# Tuning a nanobody against a DUF4430 domain-containing protein

The target, a DUF4430 domain-containing protein from Stomoxyini, had this sequence: MGYVYECSFICSIIIIMSQSRVLSCGRLLLLGLLITHLINNAHPTNEAKNSEIVAYAYTIWIGSNVTEELTILLNSPVNTNFYDAMIQAAELDSRFAFEAKDTPLGHYITSISGIKEDVKKNVYWLIYCLPDHPDPNQKPGEELMSPVGVDFLIVKNGAHYLFWYRDVDLSKGAH

The starting binder was a 113-residue nanobody: QVQLQESGGGLVQPGGSLRLSCAASGTFYGSYLTGWYRQAPGKERELVASINIAGDTQYAESVEGRFTISRDNVKNTLYLQMNSLKPEDTAMYYCRDLLSTSWGQGTQVTVSS

The predicted pose of the binder on its target:
Amino acid sequence: MGYVYECSFICSIIIIMSQSRVLSCGRLLLLGLLITHLINNAHPTNEAKNSEIVAYAYTIWIGSNVTEELTILLNSPVNTNFYDAMIQAAELDSRFAFEAKDTPLGHYITSISGIKEDVKKNVYWLIYCLPDHPDPNQKPGEELMSPVGVDFLIVKNGAHYLFWYRDVDLSKGAH
Amino acid sequence: QVQLQESGGGLVQPGGSLRLSCAASGTFYGSYLTGWYRQAPGKERELVASINIAGDTQYAESVEGRFTISRDNVKNTLYLQMNSLKPEDTAMYYCRDLLSTSWGQGTQVTVSS
Repeated sequence: MGYVYECSFICSIIIIMSQSRVLSCGRLLLLGLLITHLINNAHPTNEAKNSEIVAYAYTIWIGSNVTEELTILLNSPVNTNFYDAMIQAAELDSRFAFEAKDTPLGHYITSISGIKEDVKKNVYWLIYCLPDHPDPNQKPGEELMSPVGVDFLIVKNGAHYLFWYRDVDLSKGAH
Repeated sequence: QVQLQESGGGLVQPGGSLRLSCAASGTFYGSYLTGWYRQAPGKERELVASINIAGDTQYAESVEGRFTISRDNVKNTLYLQMNSLKPEDTAMYYCRDLLSTSWGQGTQVTVSS
């Protein structure tokens, strides 16, 4: 009894989603419940207000001298927070994959593009809200850093967001 | 805008203890890296301790084992527990978001010899 369930389990579930006749009664019940769940999730509500979409840019800079730059253009419903924007970016381009820790104050981003913060060397991921595409010859100052974390930063049409992996001189405070 | 309120300083004998507190407005603790600096008369400010929002800590070598930084994310408050105080710990102590350039008024710690 080859487990359709073991071998081609996922393919069998997809085919059965529509209609099924299955050999095992217990497995038929579980499969029926799974198919119902998949059908419900496969037809999400689409009552979103499509006329209220914002377009914005998300850039990653690596190093204080900006040795690497990646940019993705995103479209999201109005009122999307930047954490959800980061999820969207990661789904579209794996170079934007990230890691976060949950905290009572929201998500703390610890890694982007496989590059972890380095607390011992005082190298961190810093988020900026910019009026234009970031220019390595005109690096943004502290005044352009986001005043809030990614869960509370709402994306705006035409905006440019920068996550910058850079060292911070903690001996005298940020410059 | 963020305002910082350091408190808990005072005069203490060598070997004594103090606990410093730093209260900030809510948006301060959207910051992921916070810490304590100190400045002794005639010296530059130096980082004493830092803590990120996940609880990872760092200490200056001169205070390691004696000072403990902690953070209450619910109260939005940063603490520095200072034990086994020495005259060399006499300074004005400042808390801040380590990614900011703003400084508060500080709280004076004086360890009499």

Numbering runs sequentially along each chain and follows no antibody scheme. All structures and binding outcomes here were predicted by computer, and none was measured.

The site spanned strands and loops of the target. The binder's CDR1 and CDR2 met a patch around target L105 and Y108, with further contacts at V119 and Y124. CDR3 reached target L126, E142, M145 and V168, while framework residues lay against the target's tail, around L170 to G173. Each variant was made from the best design so far, called the parent, and compared with it.

## 1. Y32S

Relative to the parent, Y32S made the nanobody an equivalent binder in the prediction. The CDR1 tyrosine had packed against target Y108 and G149, and serine retained only Y108. The aromatic ring therefore seemed to contribute little on balance. The parent stayed as it was.

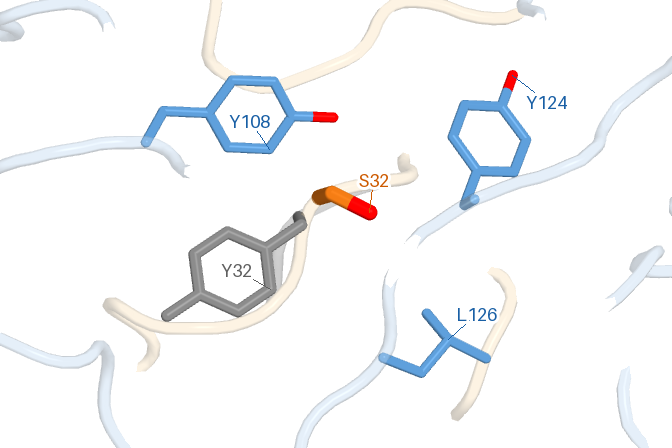
Y32S near target Y108, Y124 and L126, with the old binder laid onto the new pose; close-ups show old side chains in gray, new ones in orange and target residues in blue. In every panel, a dashed line is a polar contact in that particular model; some don't hold up in repeat predictions, and the text doesn't count them.

## 2. I53L

For I53L, the computed verdict was improved binding. Both residues at this CDR2 position packed against target T103, L105 and Y108, so the contacts alone did not explain the gain. Leucine branches farther from the backbone than isoleucine and may have fitted this largely nonpolar patch more comfortably. The variant became the parent.

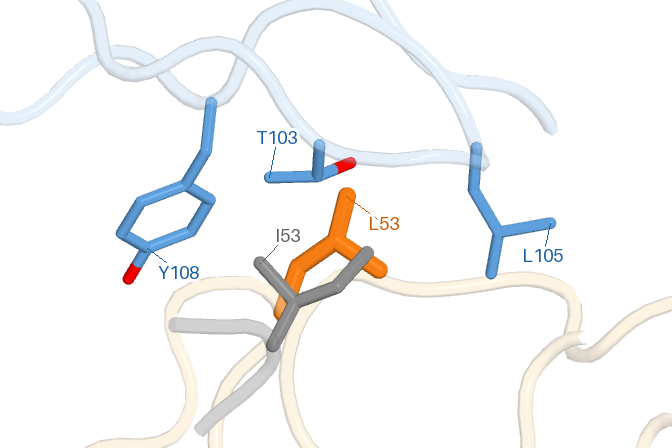
I53L with target T103, L105 and Y108.

## 3. R96F

With R96F in place, the parent was expected to remain the better binder. The CDR3 arginine had only grazed target G173 and A174, yet the variant could not be placed reliably on the target. A rigid, nonpolar ring may have disturbed the base of CDR3, though without a dependable pose this was conjecture. The mutation was dropped.

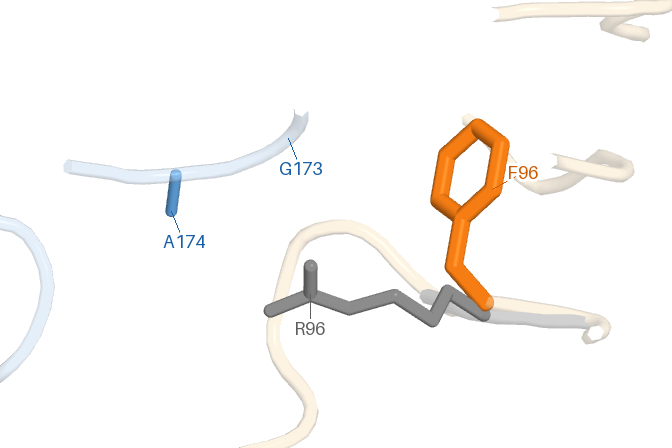
R96F near target G173 and A174, with the variant laid onto the earlier design's pose.

## 4. L33E

With the parent as the baseline, L33E sharply lowered predicted affinity. The CDR1 leucine had rested against target Y124 and L170, and the glutamate variant had no trustworthy pose. Burying a carboxylate between these side chains would strip away its water with little compensation, a likely reason for the loss. Leucine stayed.

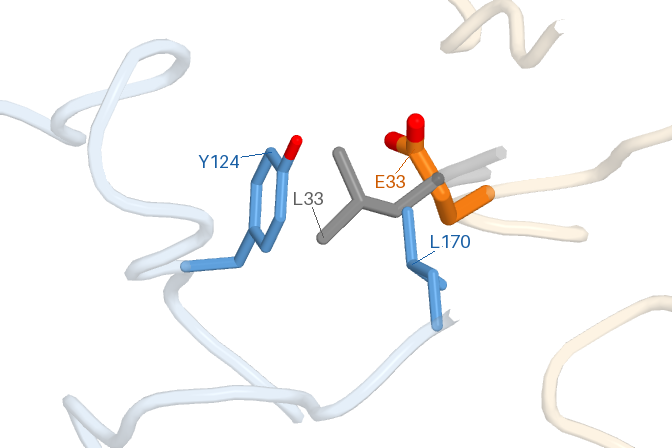
L33E with target Y124 and L170.

## 5. Q58N+L99F

Q58N+L99F was flagged as probably far tighter than the parent in the model. In CDR2, N58 preserved the glutamine's hydrogen bond to the backbone of target V119 and added packing against V119 and K120. In CDR3, L99 had lain against target E142 and M145 in the parent, whereas F99 met L126, M145 and V168.

A shorter amide may have drawn CDR2 closer, and a broad ring may have filled the hydrophobic patch better. Neither mutation was tested alone, so the credit could not be divided. Both were carried forward.

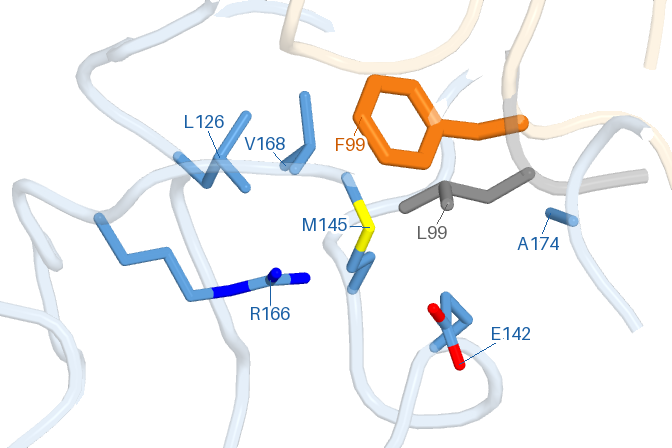
L99F with target L126, E142, M145, R166, V168 and A174.

## 6. T27W

T27W, applied to this parent, yielded a looser binder in the prediction. Neither threonine nor tryptophan at this CDR1 position held a consistent contact with the target, so the contacts left the loss unexplained. A large hydrophobic side chain generally helps only when it finds a surface to cover. The mutation was set aside.

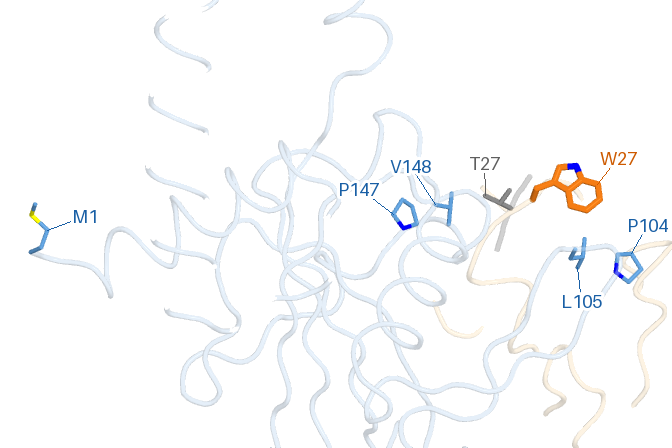
T27W with target M1, P104, L105, P147 and V148.

## 7. G30S+T101W

Relative to the parent, G30S+T101W made the nanobody a poorer predicted binder. In CDR1, G30 had brushed target S146, V148 and G149, and serine brushed only V148 and G149. In CDR3, residue 101 traded target H175 for E143, while binder R96 gained packing against G173.

Serine may have restricted a backbone shape that glycine allowed, or tryptophan may have suited its acidic neighbour poorly. The pair could not distinguish these possibilities, and neither mutation was kept.

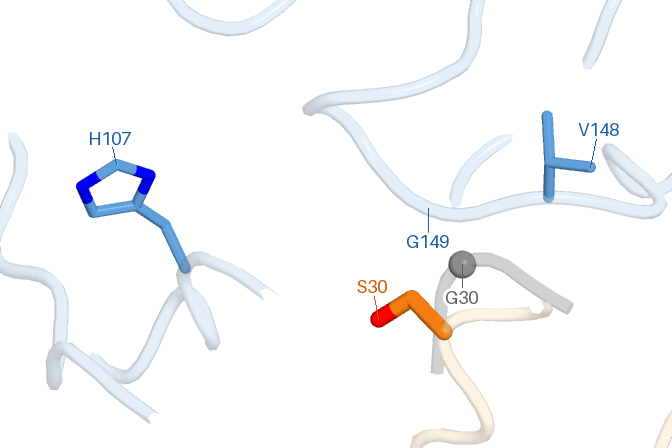
G30S near target H107, V148 and G149, with the old binder laid onto the new pose.

## 8. Y32R

For Y32R, the computed verdict was weakened binding. Arginine kept the packing against target Y108, lost G149 and formed a hydrogen bond to the backbone of W125. Serine had also given up G149 without penalty, so the likelier cost was fitting a long, charged side chain among nonpolar neighbours. The parent was retained.

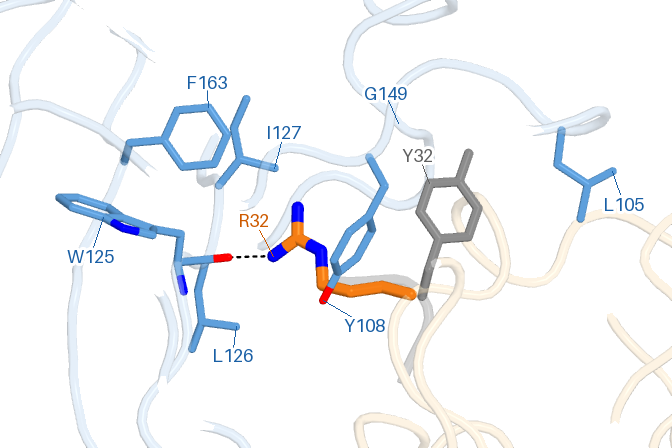
Y32R with target L105, Y108, W125, L126, I127, G149 and F163.

## 9. Y29I+G30L+S31L

With Y29I+G30L+S31L, the parent was expected to be the better binder by a wide margin. The original CDR1 residues had lightly touched the target: Y29 at P147, G30 at S146, V148 and G149, and S31 at Y108 and L126. None of the replacements held a stable contact.

The pose shifted, bringing binder F28 onto target I15, Y32 to the W125 backbone and L33 onto V168. Meanwhile, binder Y32 lost target G149, and Y37 lost K172 and G173. The bulky, nonpolar stretch may have been unable to lie close to the target. It was discarded.

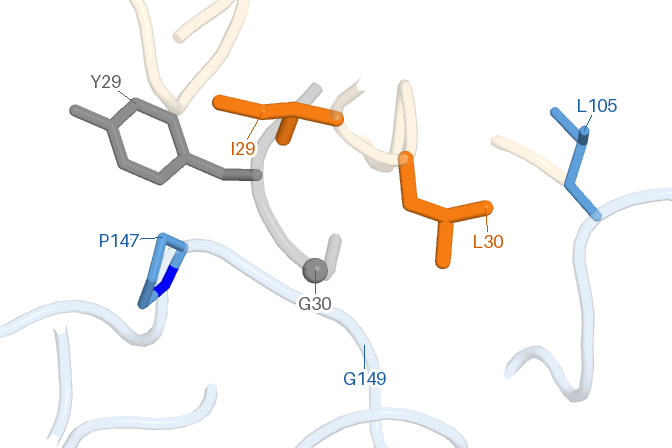
G30L and Y29I near target L105, P147 and G149, with the old binder laid onto the new pose.

## 10. F99E

With the parent as the baseline, F99E lowered predicted affinity. Phenylalanine had covered target L126, M145 and V168, whereas glutamate merely skimmed E142, another acid. Binder L98 picked up target L126 and V168, but Y32 lost G149 and Y37 lost K172 and G173. This single mutation supported the idea that position 99 needed a hydrophobic side chain. Phenylalanine stayed.

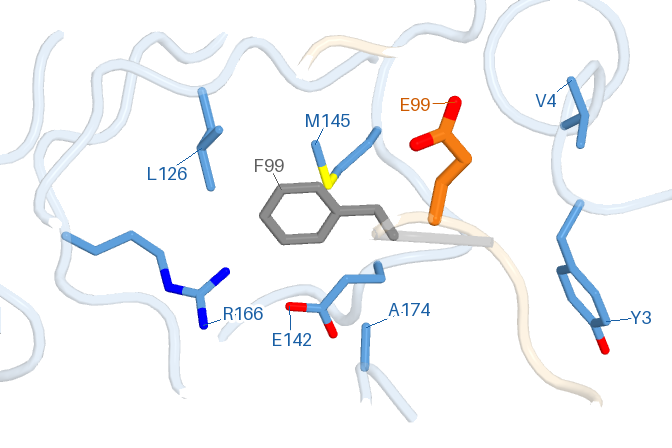
F99E with target Y3, V4, L126, E142, M145, R166 and A174.

## 11. G30Y+L53G

G30Y+L53G was flagged as probably far looser than the parent in the model. Residue 30 left the target's S146 to G149 loop and only grazed L105. Residue 53 went from packing against target T103, L105 and Y108 to faint contact with T103 and Y108.

The pose moved: binder Y32 exchanged target G149 for I127, Y37 lost K172, and N73 lost P104. Crowding at 30 and a cavity at 53 were both plausible causes. Neither mutation was kept.

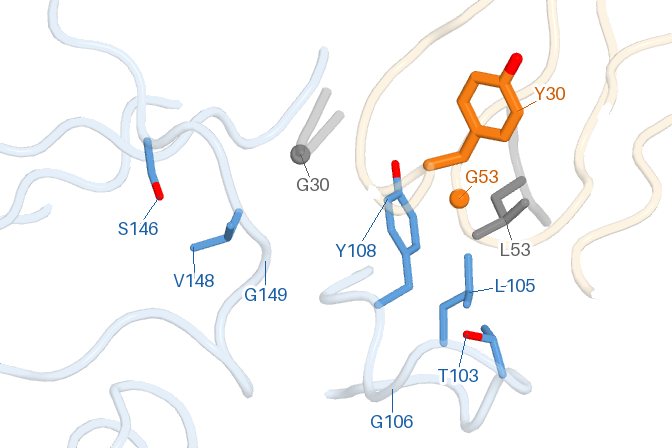
L53G and G30Y with target T103, L105, G106, Y108, S146, V148 and G149.

## 12. L33D+L98N+F99Y

L33D+L98N+F99Y, applied to this parent, yielded a much looser predicted binder with no reliable pose. Binder L33 had packed against target Y124, L98 against L170, and F99 against L126, M145 and V168. Every mutation added polarity at a hydrophobic contact. The earlier L33E result made aspartate a suspect, but the individual effects were unresolved. The parent stood.

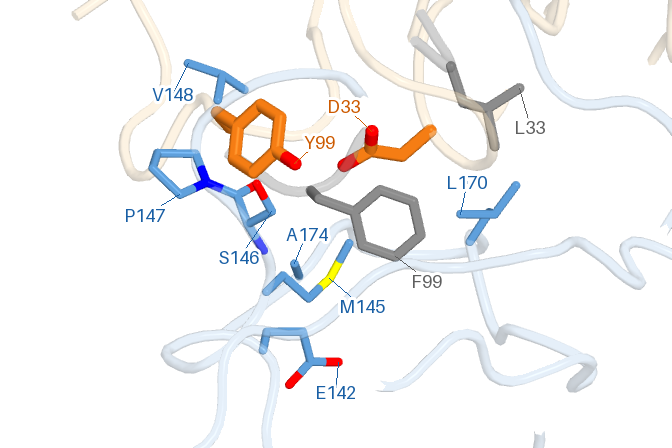
F99Y and L33D near target E142, M145, S146, P147, V148, L170 and A174, with the variant laid onto the earlier design's pose.

## 13. Y29S

Relative to the parent, Y29S made the nanobody a better predicted binder. Tyrosine had only brushed target P147, and serine lightly touched S146, P147 and V148. In the framework, binder R45 gained target A174, while K172 lost both its packing with binder Y37 and its salt bridge to E44.

The smaller side chain may have let CDR1 settle along the target loop, although such light contacts were weak evidence. The salt bridge appeared dispensable. This variant became the parent.

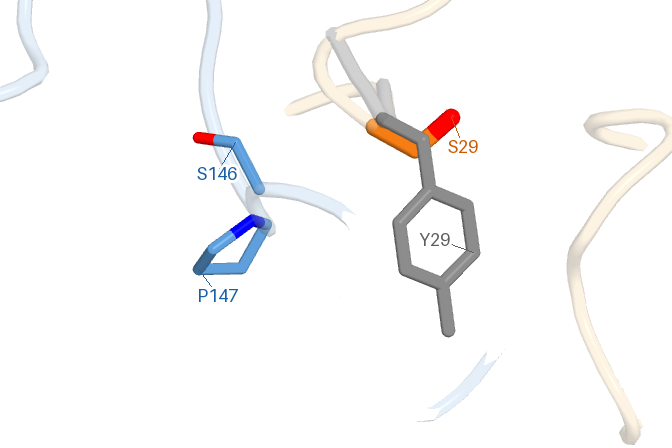
Y29S with target S146 and P147.

## 14. N52T+T57A+T101D

For N52T+T57A+T101D, the computed verdict was improved binding. In CDR2, N52 had packed against target Y108 and hydrogen-bonded to E117. Threonine gave up that bond but packed against Y108, V119 and Y124. Residue 57 just touched target V119 before and after, and residue 101 had no persistent contact in either form. Binder F28 gained target L105, while R45 lost A174.

The broader packing at 52 offered a plausible explanation, but no mutation was isolated. All three were carried forward.

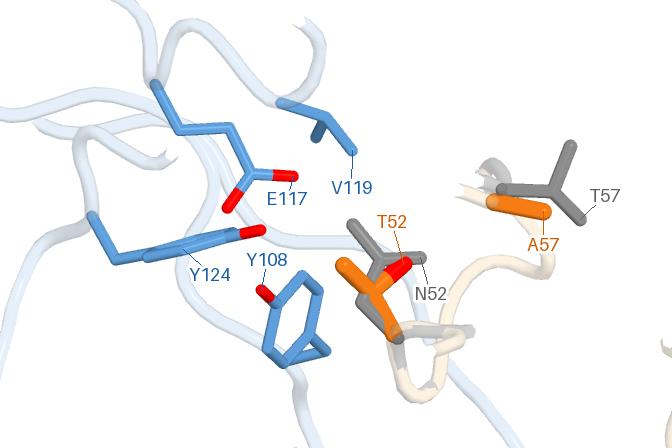
N52T and T57A with target Y108, E117, V119 and Y124.

## 15. S31N+R96K

With S31N+R96K, the parent was expected to be roughly matched as a binder. S31 had skimmed target Y108, L126 and M145, whereas asparagine packed against L126 and hydrogen-bonded to the I127 backbone. R96 had bonded to the backbone of target G173, but lysine held no lasting contact. Binder L33 gained target L170, and F99 lost E142. Gains and losses may have cancelled, or each may have mattered little. The parent was unchanged.

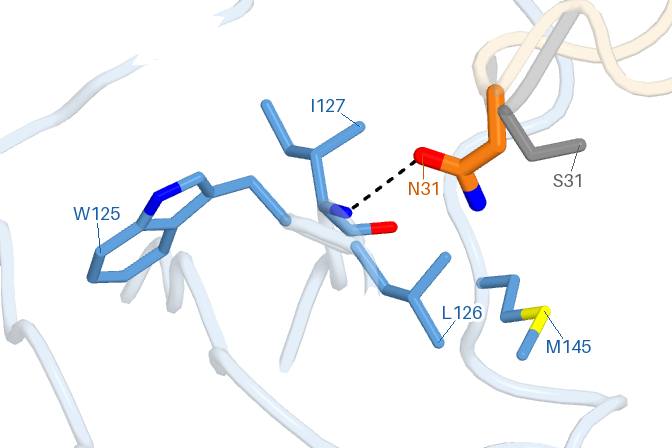
S31N with target W125, L126, I127 and M145.

## 16. T52V

With the parent as the baseline, T52V kept predicted affinity about level. Valine packed against the same target residues as threonine: Y108, V119 and Y124. Elsewhere, binder L33 gained target L170, V74 gained P104, Y37 moved from G173 to A174, and R96 lost its bond to G173. Because valine resembles threonine with a methyl in place of the hydroxyl, shape seemed to matter more than polarity here. Threonine stayed.

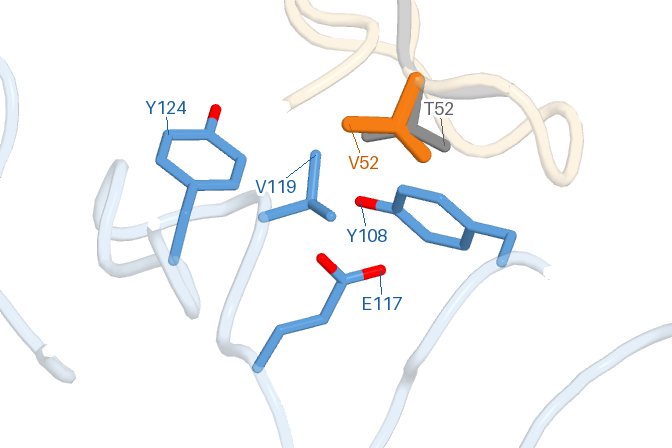
T52V with target Y108, E117, V119 and Y124.

## The resulting design

The best design was variant 14, carrying Y29S+N52T+I53L+T57A+Q58N+L99F+T101D. It was predicted to bind far better than the starting nanobody, with a confidently modelled interface.

Its sequence was: QVQLQESGGGLVQPGGSLRLSCAASGTFSGSYLTGWYRQAPGKERELVASITLAGDANYAESVEGRFTISRDNVKNTLYLQMNSLKPEDTAMYYCRDLFSDSWGQGTQVTVSS

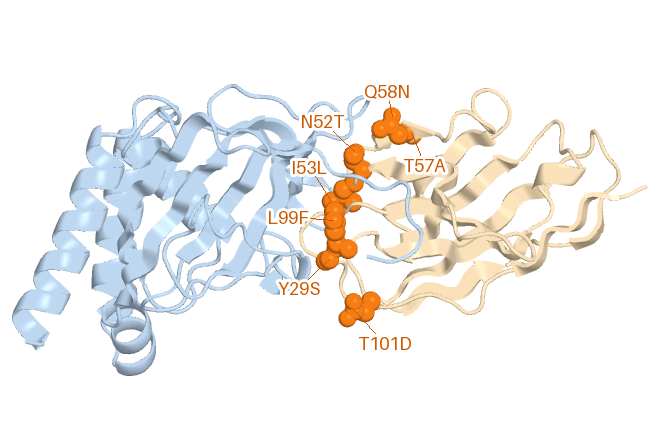
The whole final complex, with the target in pale blue, the binder in pale orange and side chains that differ from the start as orange spheres.

## What this target wants from a binder

The predictions favored hydrophobic side chains at the main packing sites: binder L33 against target Y124, L53 against T103, L105 and Y108, and F99 against L126, M145 and V168. Position 52 suited a small branched residue, threonine or valine, beside target Y108, V119 and Y124. Binder N58, introduced together with F99, supplied hydrogen bonds to target N122 and the V119 backbone. Binder L47 and L98 covered target L170 and Y37 bonded to its backbone, though these positions were never tested individually.

In CDR1, the predictions favored small residues along the target's S146 to G149 loop. Serine was preferred to tyrosine at 29, and G30 made a backbone hydrogen bond with target S146 in the final model. Every variant replacing that glycine fared worse, although each carried other mutations.

The changes to avoid were acids at binder positions 33 and 99, arginine at 32, tryptophan at 27 and phenylalanine at 96. Overall, the predictions favored a close fit to the target's nonpolar patches over added bulk or extra hydrogen bonds.